# Fitting a nanobody to the restriction alleviation protein Lar

A protein surface that mixes greasy and polar groups poses a problem of exchange. Every group a binder covers must give up its water, and the binder has to offer something in return. The surface in question here belonged to the restriction alleviation protein Lar from Lachnospiraceae, and the binder was a nanobody of 118 residues.

The target sequence, possibly one domain of the protein: MRKEWIDIIPQIANDFDSIHQIKCPNCGKNEMEYIYIGDKKTKIGYLQIWCNECLKGIYVSRAVAPQNARFVTYDDDLKNIVPKYEFIEG

The starting nanobody: QVQLVESGGGLVQPGGSLRLSCAASGFKFYFYRLNWYRQVPGQGLEWVTSIGSNGRTYYADSVKGRFTVSRDNPKSTVSLQMNSLKPEDTGVYYCMADRGFNPEYGHWGQGTQVTVSS

Every structure and outcome here was a computer prediction, and none was measured at the bench. Residues were numbered sequentially along each chain, not by an antibody scheme. In each round, a script mutated the best design so far, which we'll call the parent. The starting nanobody had no reliable pose on Lar.

## Round 1: P103V

We began in the binder's CDR3 loop, with valine replacing P103, a proline whose contacts were unknown. Predicted binding after P103V was weaker. The variant had no reliable pose either, so no contacts could explain the drop.

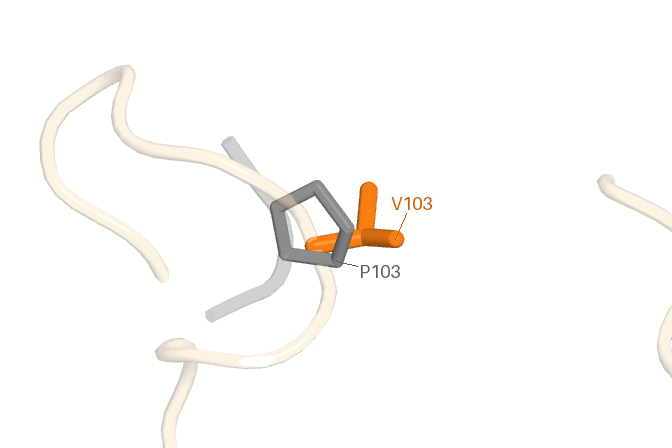
P103V, with the old binder laid onto the new pose: the old side chain is gray, the new one orange, and target residues, blue in other close-ups, are too distant to be drawn. Here and below, any dashes link polar atoms that lie close in one sampled model; the discussion ignores those that don't recur across predictions.

## Round 2: P103W

The same proline next became tryptophan. So here was the deal with P103W: it was predicted to bind worse. The pose stayed uncertain, though two losses at this position hinted that proline's stiffness suited the starting loop.

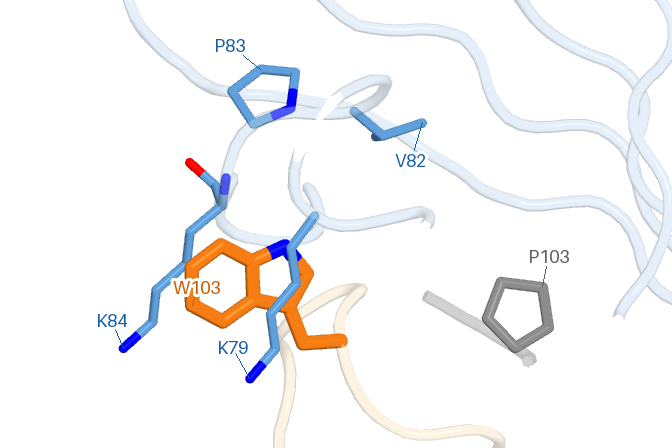
P103W, with the old binder laid onto the new pose, near target K79, V82, P83 and K84.

## Round 3: N102W

One step along, the binder's polar N102, also without known partners, became tryptophan. Computed binding strength seemed lower than for the parent. The large ring brought no convincing placement, and the cause remained unclear.

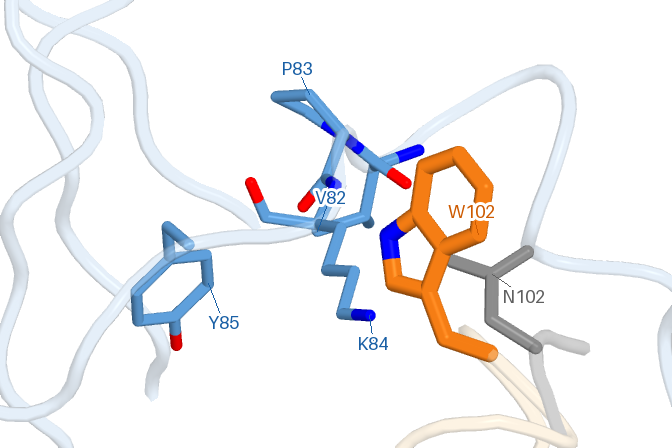
N102W, with the old binder laid onto the new pose, near target V82, P83, K84 and Y85.

## Round 4: Y30F and F101Y

This pair removed a hydroxyl from Y30 in CDR1 and added one to F101 in CDR3, neither of which had assignable contacts. Once both were introduced, the modelled interaction weakened. With the pose still unsettled, their effects could not be separated.

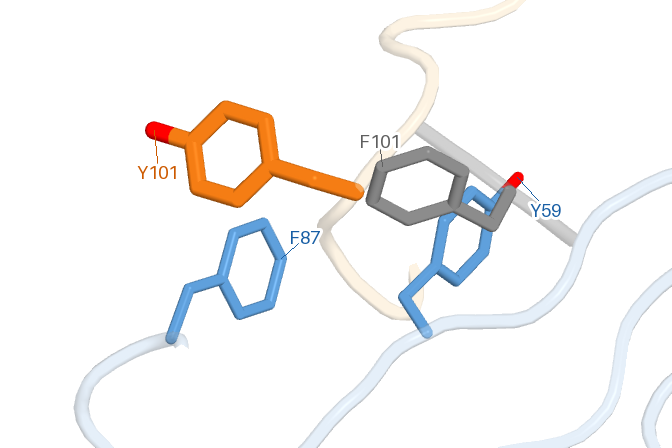
F101Y, with the old binder laid onto the new pose, near target Y59 and F87.

## Round 5: F101V and N102M

Still on the unplaced starting binder, F101 became valine and N102 became methionine. Applied together, these mutations were predicted to be detrimental to binding. No trustworthy interface emerged to tell us why, and the starting design remained the parent.

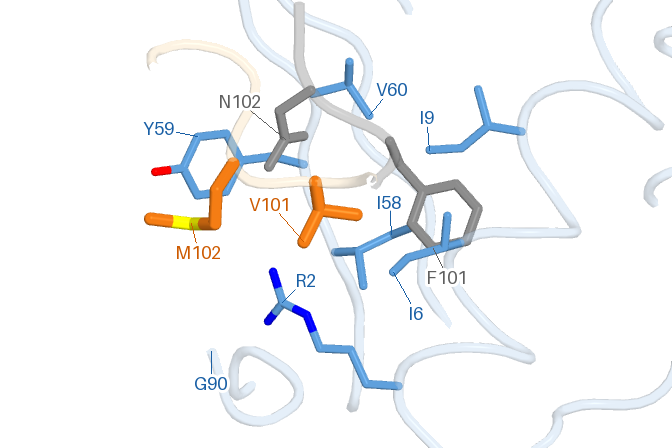
F101V and N102M, with the old binder laid onto the new pose, near target residues including I6, I9, Y59 and V60.

## Round 6: E104M

The charged CDR3 residue E104, with no known contacts, became methionine. Predicted binding after E104M was far stronger, and this variant became the parent.

Now there was a pose to read. M104 rested against target I9, I12, A13, F16 and Y36, a largely hydrophobic patch. Burying glutamate there would mean stripping water from a charge with little in return, whereas flexible, nonpolar methionine could probably mould itself to the surface.

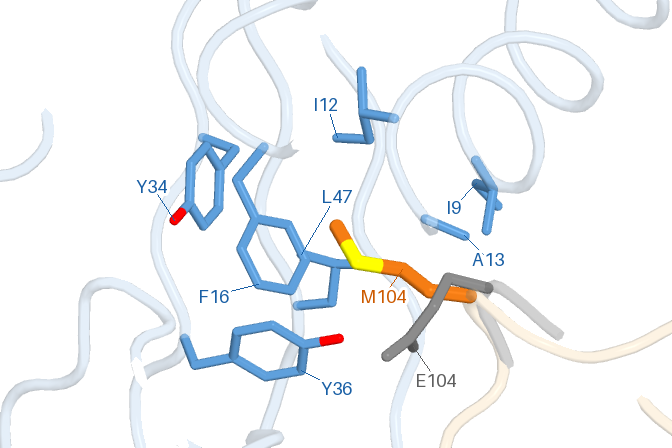
E104M among target I9, I12, A13, F16, Y34, Y36 and L47.

## Round 7: F101W and N102Y

Binder F101, which grazed target V64, became tryptophan, while N102, which brushed target Y36, V64 and P66, became tyrosine. Here was the deal with this pair: it was expected to bind far worse. The defined pose disappeared. Perhaps the larger rings crowded the loop, but either could have been responsible.

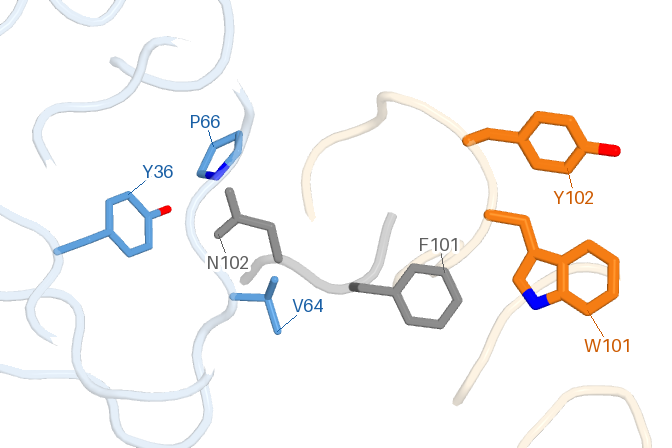
F101W and N102Y laid onto the parent's pose, beside target Y36, V64 and P66.

## Round 8: F101Y

This time F101 alone changed, adding a hydroxyl to the ring that skimmed target V64. Modelled binding strength seemed lower than for the parent. Y101 made the same faint contact, so the contacts did not explain the loss.

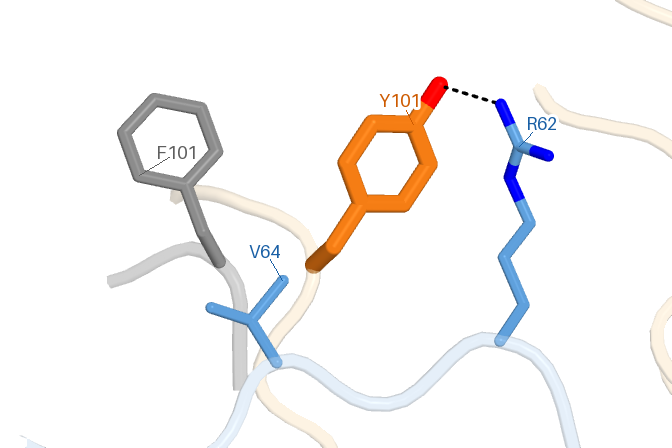
F101Y beside target R62 and V64.

## Round 9: N102F and Y105D

Binder N102, in light contact with target Y36, V64 and P66, became phenylalanine. Its CDR3 neighbour Y105, which lay against target A13 and hydrogen-bonded to its backbone, became aspartate. Once both were introduced, the predicted interaction weakened sharply. The binder could no longer be placed reliably, possibly because of bulk at 102, a charge beside M104, or both.

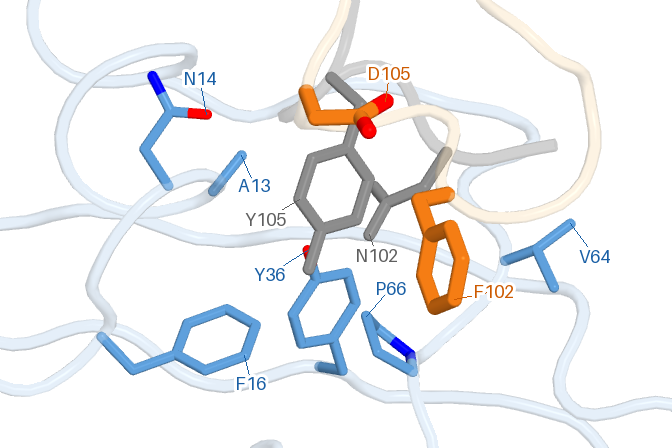
N102F and Y105D with target A13, N14, F16, Y36, V64 and P66.

## Round 10: Y105G

Glycine now replaced Y105, removing the side chain that both packed against and hydrogen-bonded to target A13. Applied to this binder, Y105G was predicted to be beneficial, and it was carried forward with E104M.

G105 only grazed target P10 and A13, and the binder's framework Y37 lost hydrogen bonds to the backbone of target S61 and R62. But M104 gained packing against target V64, as did framework W108 against target P10. Removing the ring may have let the binder settle differently, a reminder that a residue with good contacts can still cost something elsewhere.

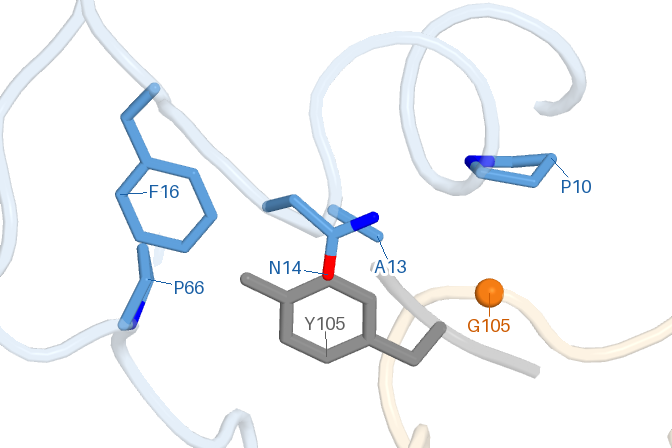
Y105G with target P10, A13, N14, F16 and P66.

## Round 11: N102L and G105Y

Binder N102, now just reaching target A13 and N14, became leucine, and G105, skimming target P10 and A13, returned to tyrosine. The story with this variant was far worse predicted binding. No dependable pose survived. Restoring the ring presumably undid the previous gain, though leucine may have added to the damage.

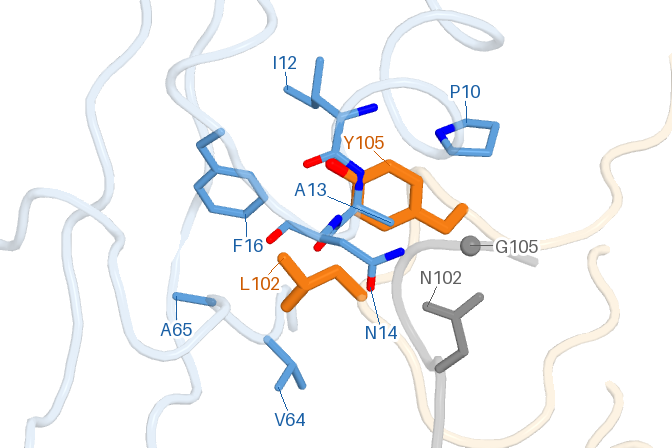
N102L and G105Y laid onto the parent's pose, near target residues including P10, A13, N14 and V64.

## Round 12: M104D

In the parent, M104 nestled against target I9, A13, A63 and V64, and here it became aspartate. Computed binding strength seemed far lower than for the parent. The pose became uncertain, as we might expect when a short, charged side chain faces nonpolar neighbours.

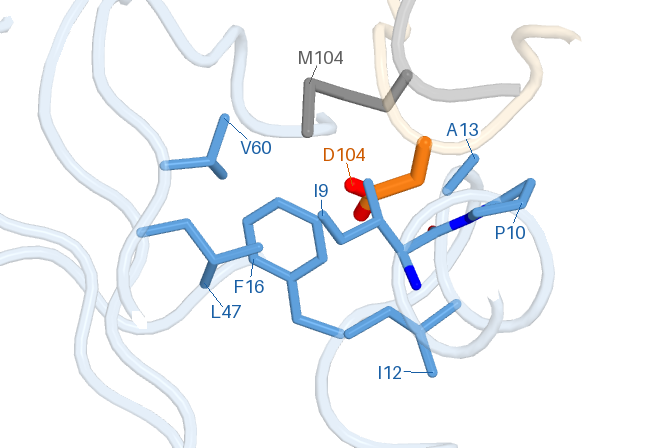
M104D laid onto the parent's pose, near target residues including I9, A13, F16 and V60.

## Round 13: M104E

Next, the methionine lying against target I9, A13, A63 and V64 reverted to glutamate. Once M104E was introduced, the modelled interaction weakened greatly, and again there was no credible pose. Glutamate has roughly methionine's reach, so charge looked a likelier culprit than length.

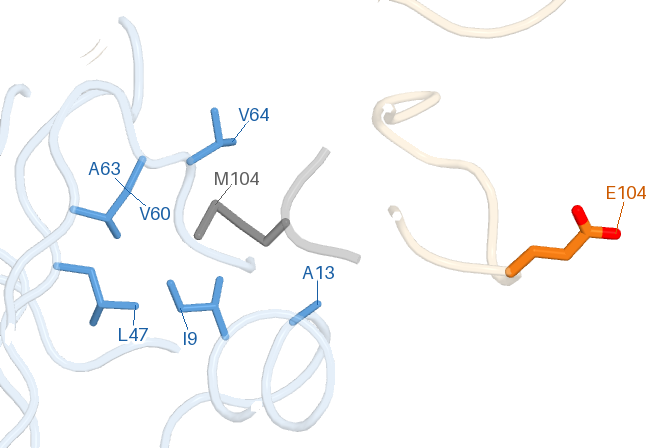
M104E laid onto the parent's pose, near target I9, A13, L47, V60, A63 and V64.

## Round 14: P103K

Binder P103, which by now sat against target V64, became lysine. This mutation was predicted to be highly detrimental to binding, and it left no clear placement. Lysine would both loosen the backbone next to M104 and bring a charge toward a valine, and either might have mattered.

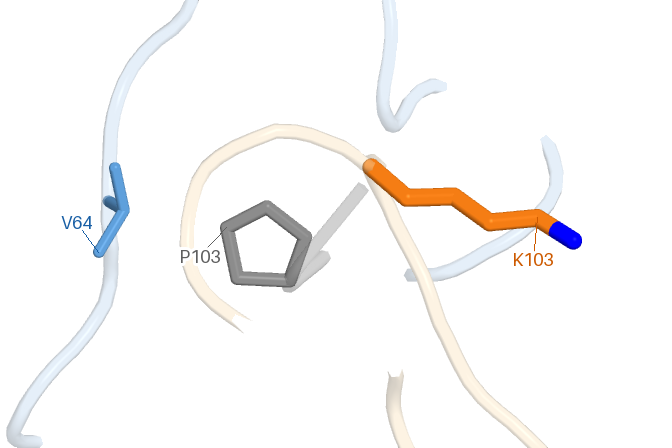
P103K laid onto the parent's pose, beside target V64.

## Round 15: N102T and G106F

Threonine replaced N102, which brushed target A13 and N14, and phenylalanine replaced CDR3's G106, which grazed target P10. Predicted binding after these mutations was weaker.

T102 had no consistent partner. F106 did pack against P10, and binder Y37 regained its bond to the target's S61 backbone. However, P103 lost its packing with target V64, and M104 with target A13 and A63. The new contacts may have come at the expense of more valuable ones.

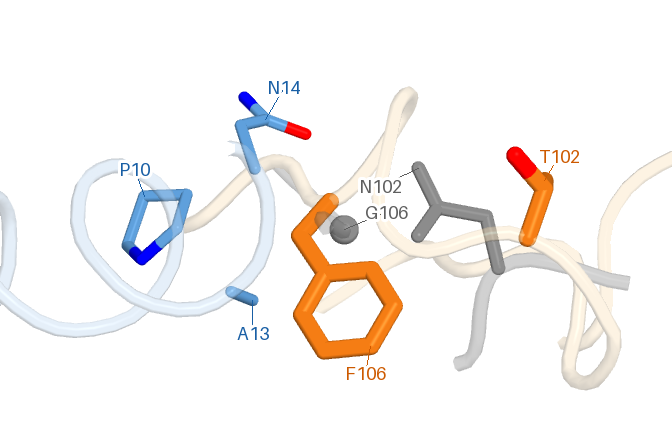
N102T and G106F with target P10, A13 and N14.

## Round 16: M104G

Glycine at 104 deleted the side chain that met target I9, A13, A63 and V64. So here was the deal with M104G: it was predicted to bind far worse.

G104 made only glancing contact with target I9, P10, A13 and Y36, and binder W108 lost its packing against P10. A bond from Y37 to the target's S61 backbone and packing of P103 against target A63 did not compensate. Apparently, avoiding charge was not enough, and the patch also needed filling.

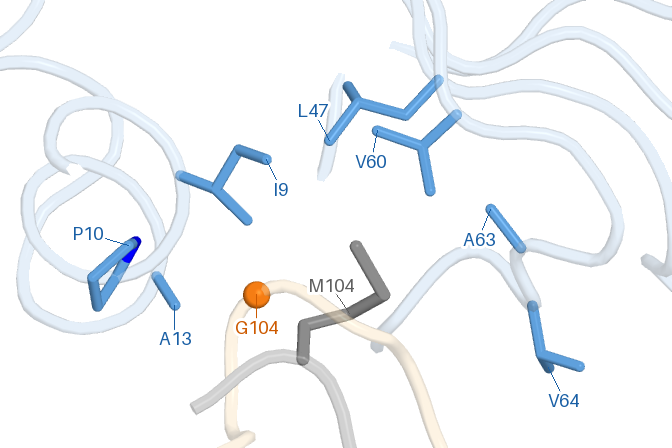
M104G near target residues including I9, P10, A13, V60, A63 and V64.

## Round 17: M104R

Arginine then took the place of M104 against the same four target residues. Computed binding strength seemed far below the parent's, and no firm pose remained. With both signs of charge faring badly, the simplest reading was that this patch preferred a nonpolar occupant.

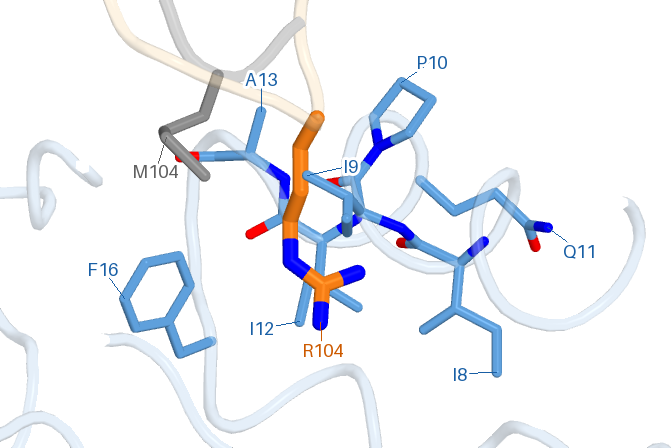
M104R laid onto the parent's pose, near target residues including I9, I12, A13 and F16.

## Round 18: P103A and G105I

Binder P103, resting on target V64, became alanine, and G105, lightly touching target P10 and A13, became isoleucine. Once both were introduced, the predicted interaction persisted at about the same strength, and the parent was kept.

A103 only grazed V64, while I105 packed against target A13 and N14. Binder F101 gained packing with target R62 and V64, and Y37 bonded to the target's S61 backbone, but M104 lost its packing with A13 and V64. Gains and losses plausibly cancelled. Position 105 could evidently hold a sizeable side chain, at least alongside A103.

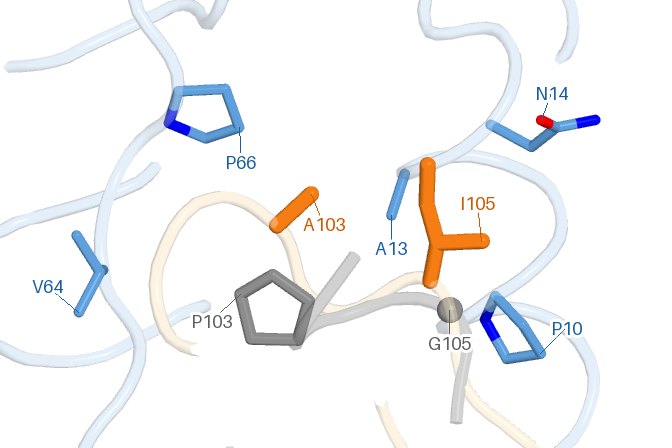
P103A and G105I with target P10, A13, N14, V64 and P66.

## Round 19: G100R and N102T

In CDR3, G100, which had no lasting contact with Lar, became arginine, and N102, brushing target A13 and N14, became threonine. Applied together, these mutations were predicted to be beneficial for binding, and both were kept.

R100 found no steady partner, but T102 packed against target N14, and the G105 backbone hydrogen-bonded to that same residue. Binder Y37 bonded to the target's S61 backbone, M104 traded packing with target A13 and V64 for V60, and framework E46 lost its packing with target Y59. The loop may have adopted a better-fitting shape. Since neither mutation was tried alone, neither could take the credit.

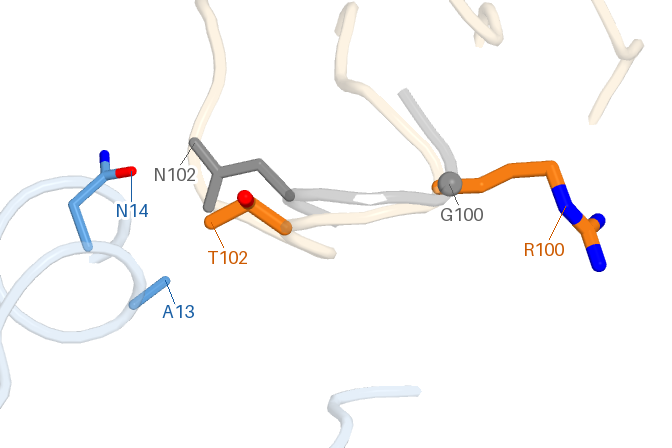
G100R and N102T with target A13 and N14.

## The design with G100R, N102T, E104M and Y105G

The best design overall carried these four CDR3 mutations. It was predicted to bind far better than the start, with a confidently modelled interface.

Its sequence: QVQLVESGGGLVQPGGSLRLSCAASGFKFYFYRLNWYRQVPGQGLEWVTSIGSNGRTYYADSVKGRFTVSRDNPKSTVSLQMNSLKPEDTGVYYCMADRRFTPMGGHWGQGTQVTVSS

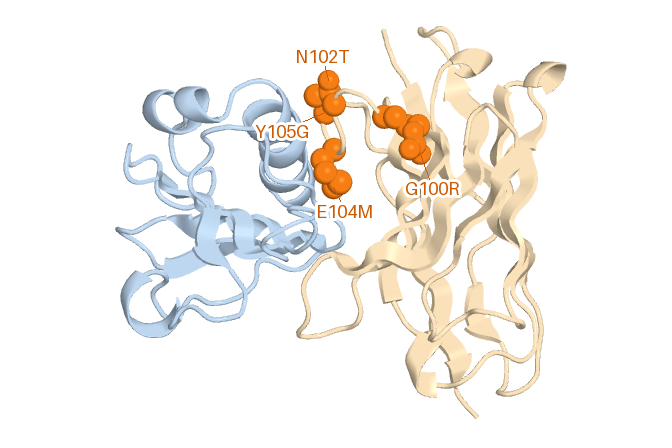
The whole final complex, with Lar pale blue, the nanobody pale orange, and the side chains that differ from the start as orange spheres.

## What Lar wanted from a binder

Above all, the predictions favored a substantial nonpolar side chain at binder position 104, where methionine finally lay against target I9, V60 and A63. Around it, they favored proline at 103 against target V64 and glycine at 105, whose backbone bonded to target N14. Compact threonine at 102 also met N14, though its benefit appeared only together with arginine at 100.

The unmutated framework supplied much of the remaining modelled interface. Aromatic W108 covered target I6, I9, P10 and V60, while Y94 met target I6, and Y37 and L45 met target V60. Binder Y37, G44, L45, E46 and W47 formed a hydrogen-bond network with target Y59 and S61, much of it through backbone atoms, and polar Q39 bonded to target R2 and the I88 backbone. These contacts looked worth preserving, although no round tested them directly.

The predictions argued most clearly against a charge or a missing side chain at 104, and against lysine at 103. They also disfavored tyrosine at 101 or 105, and every variant with a large hydrophobic residue at 102 lost ground, though most carried a second mutation. What they favored was hydrophobic bulk in one particular place, with neighbours that let it sit there.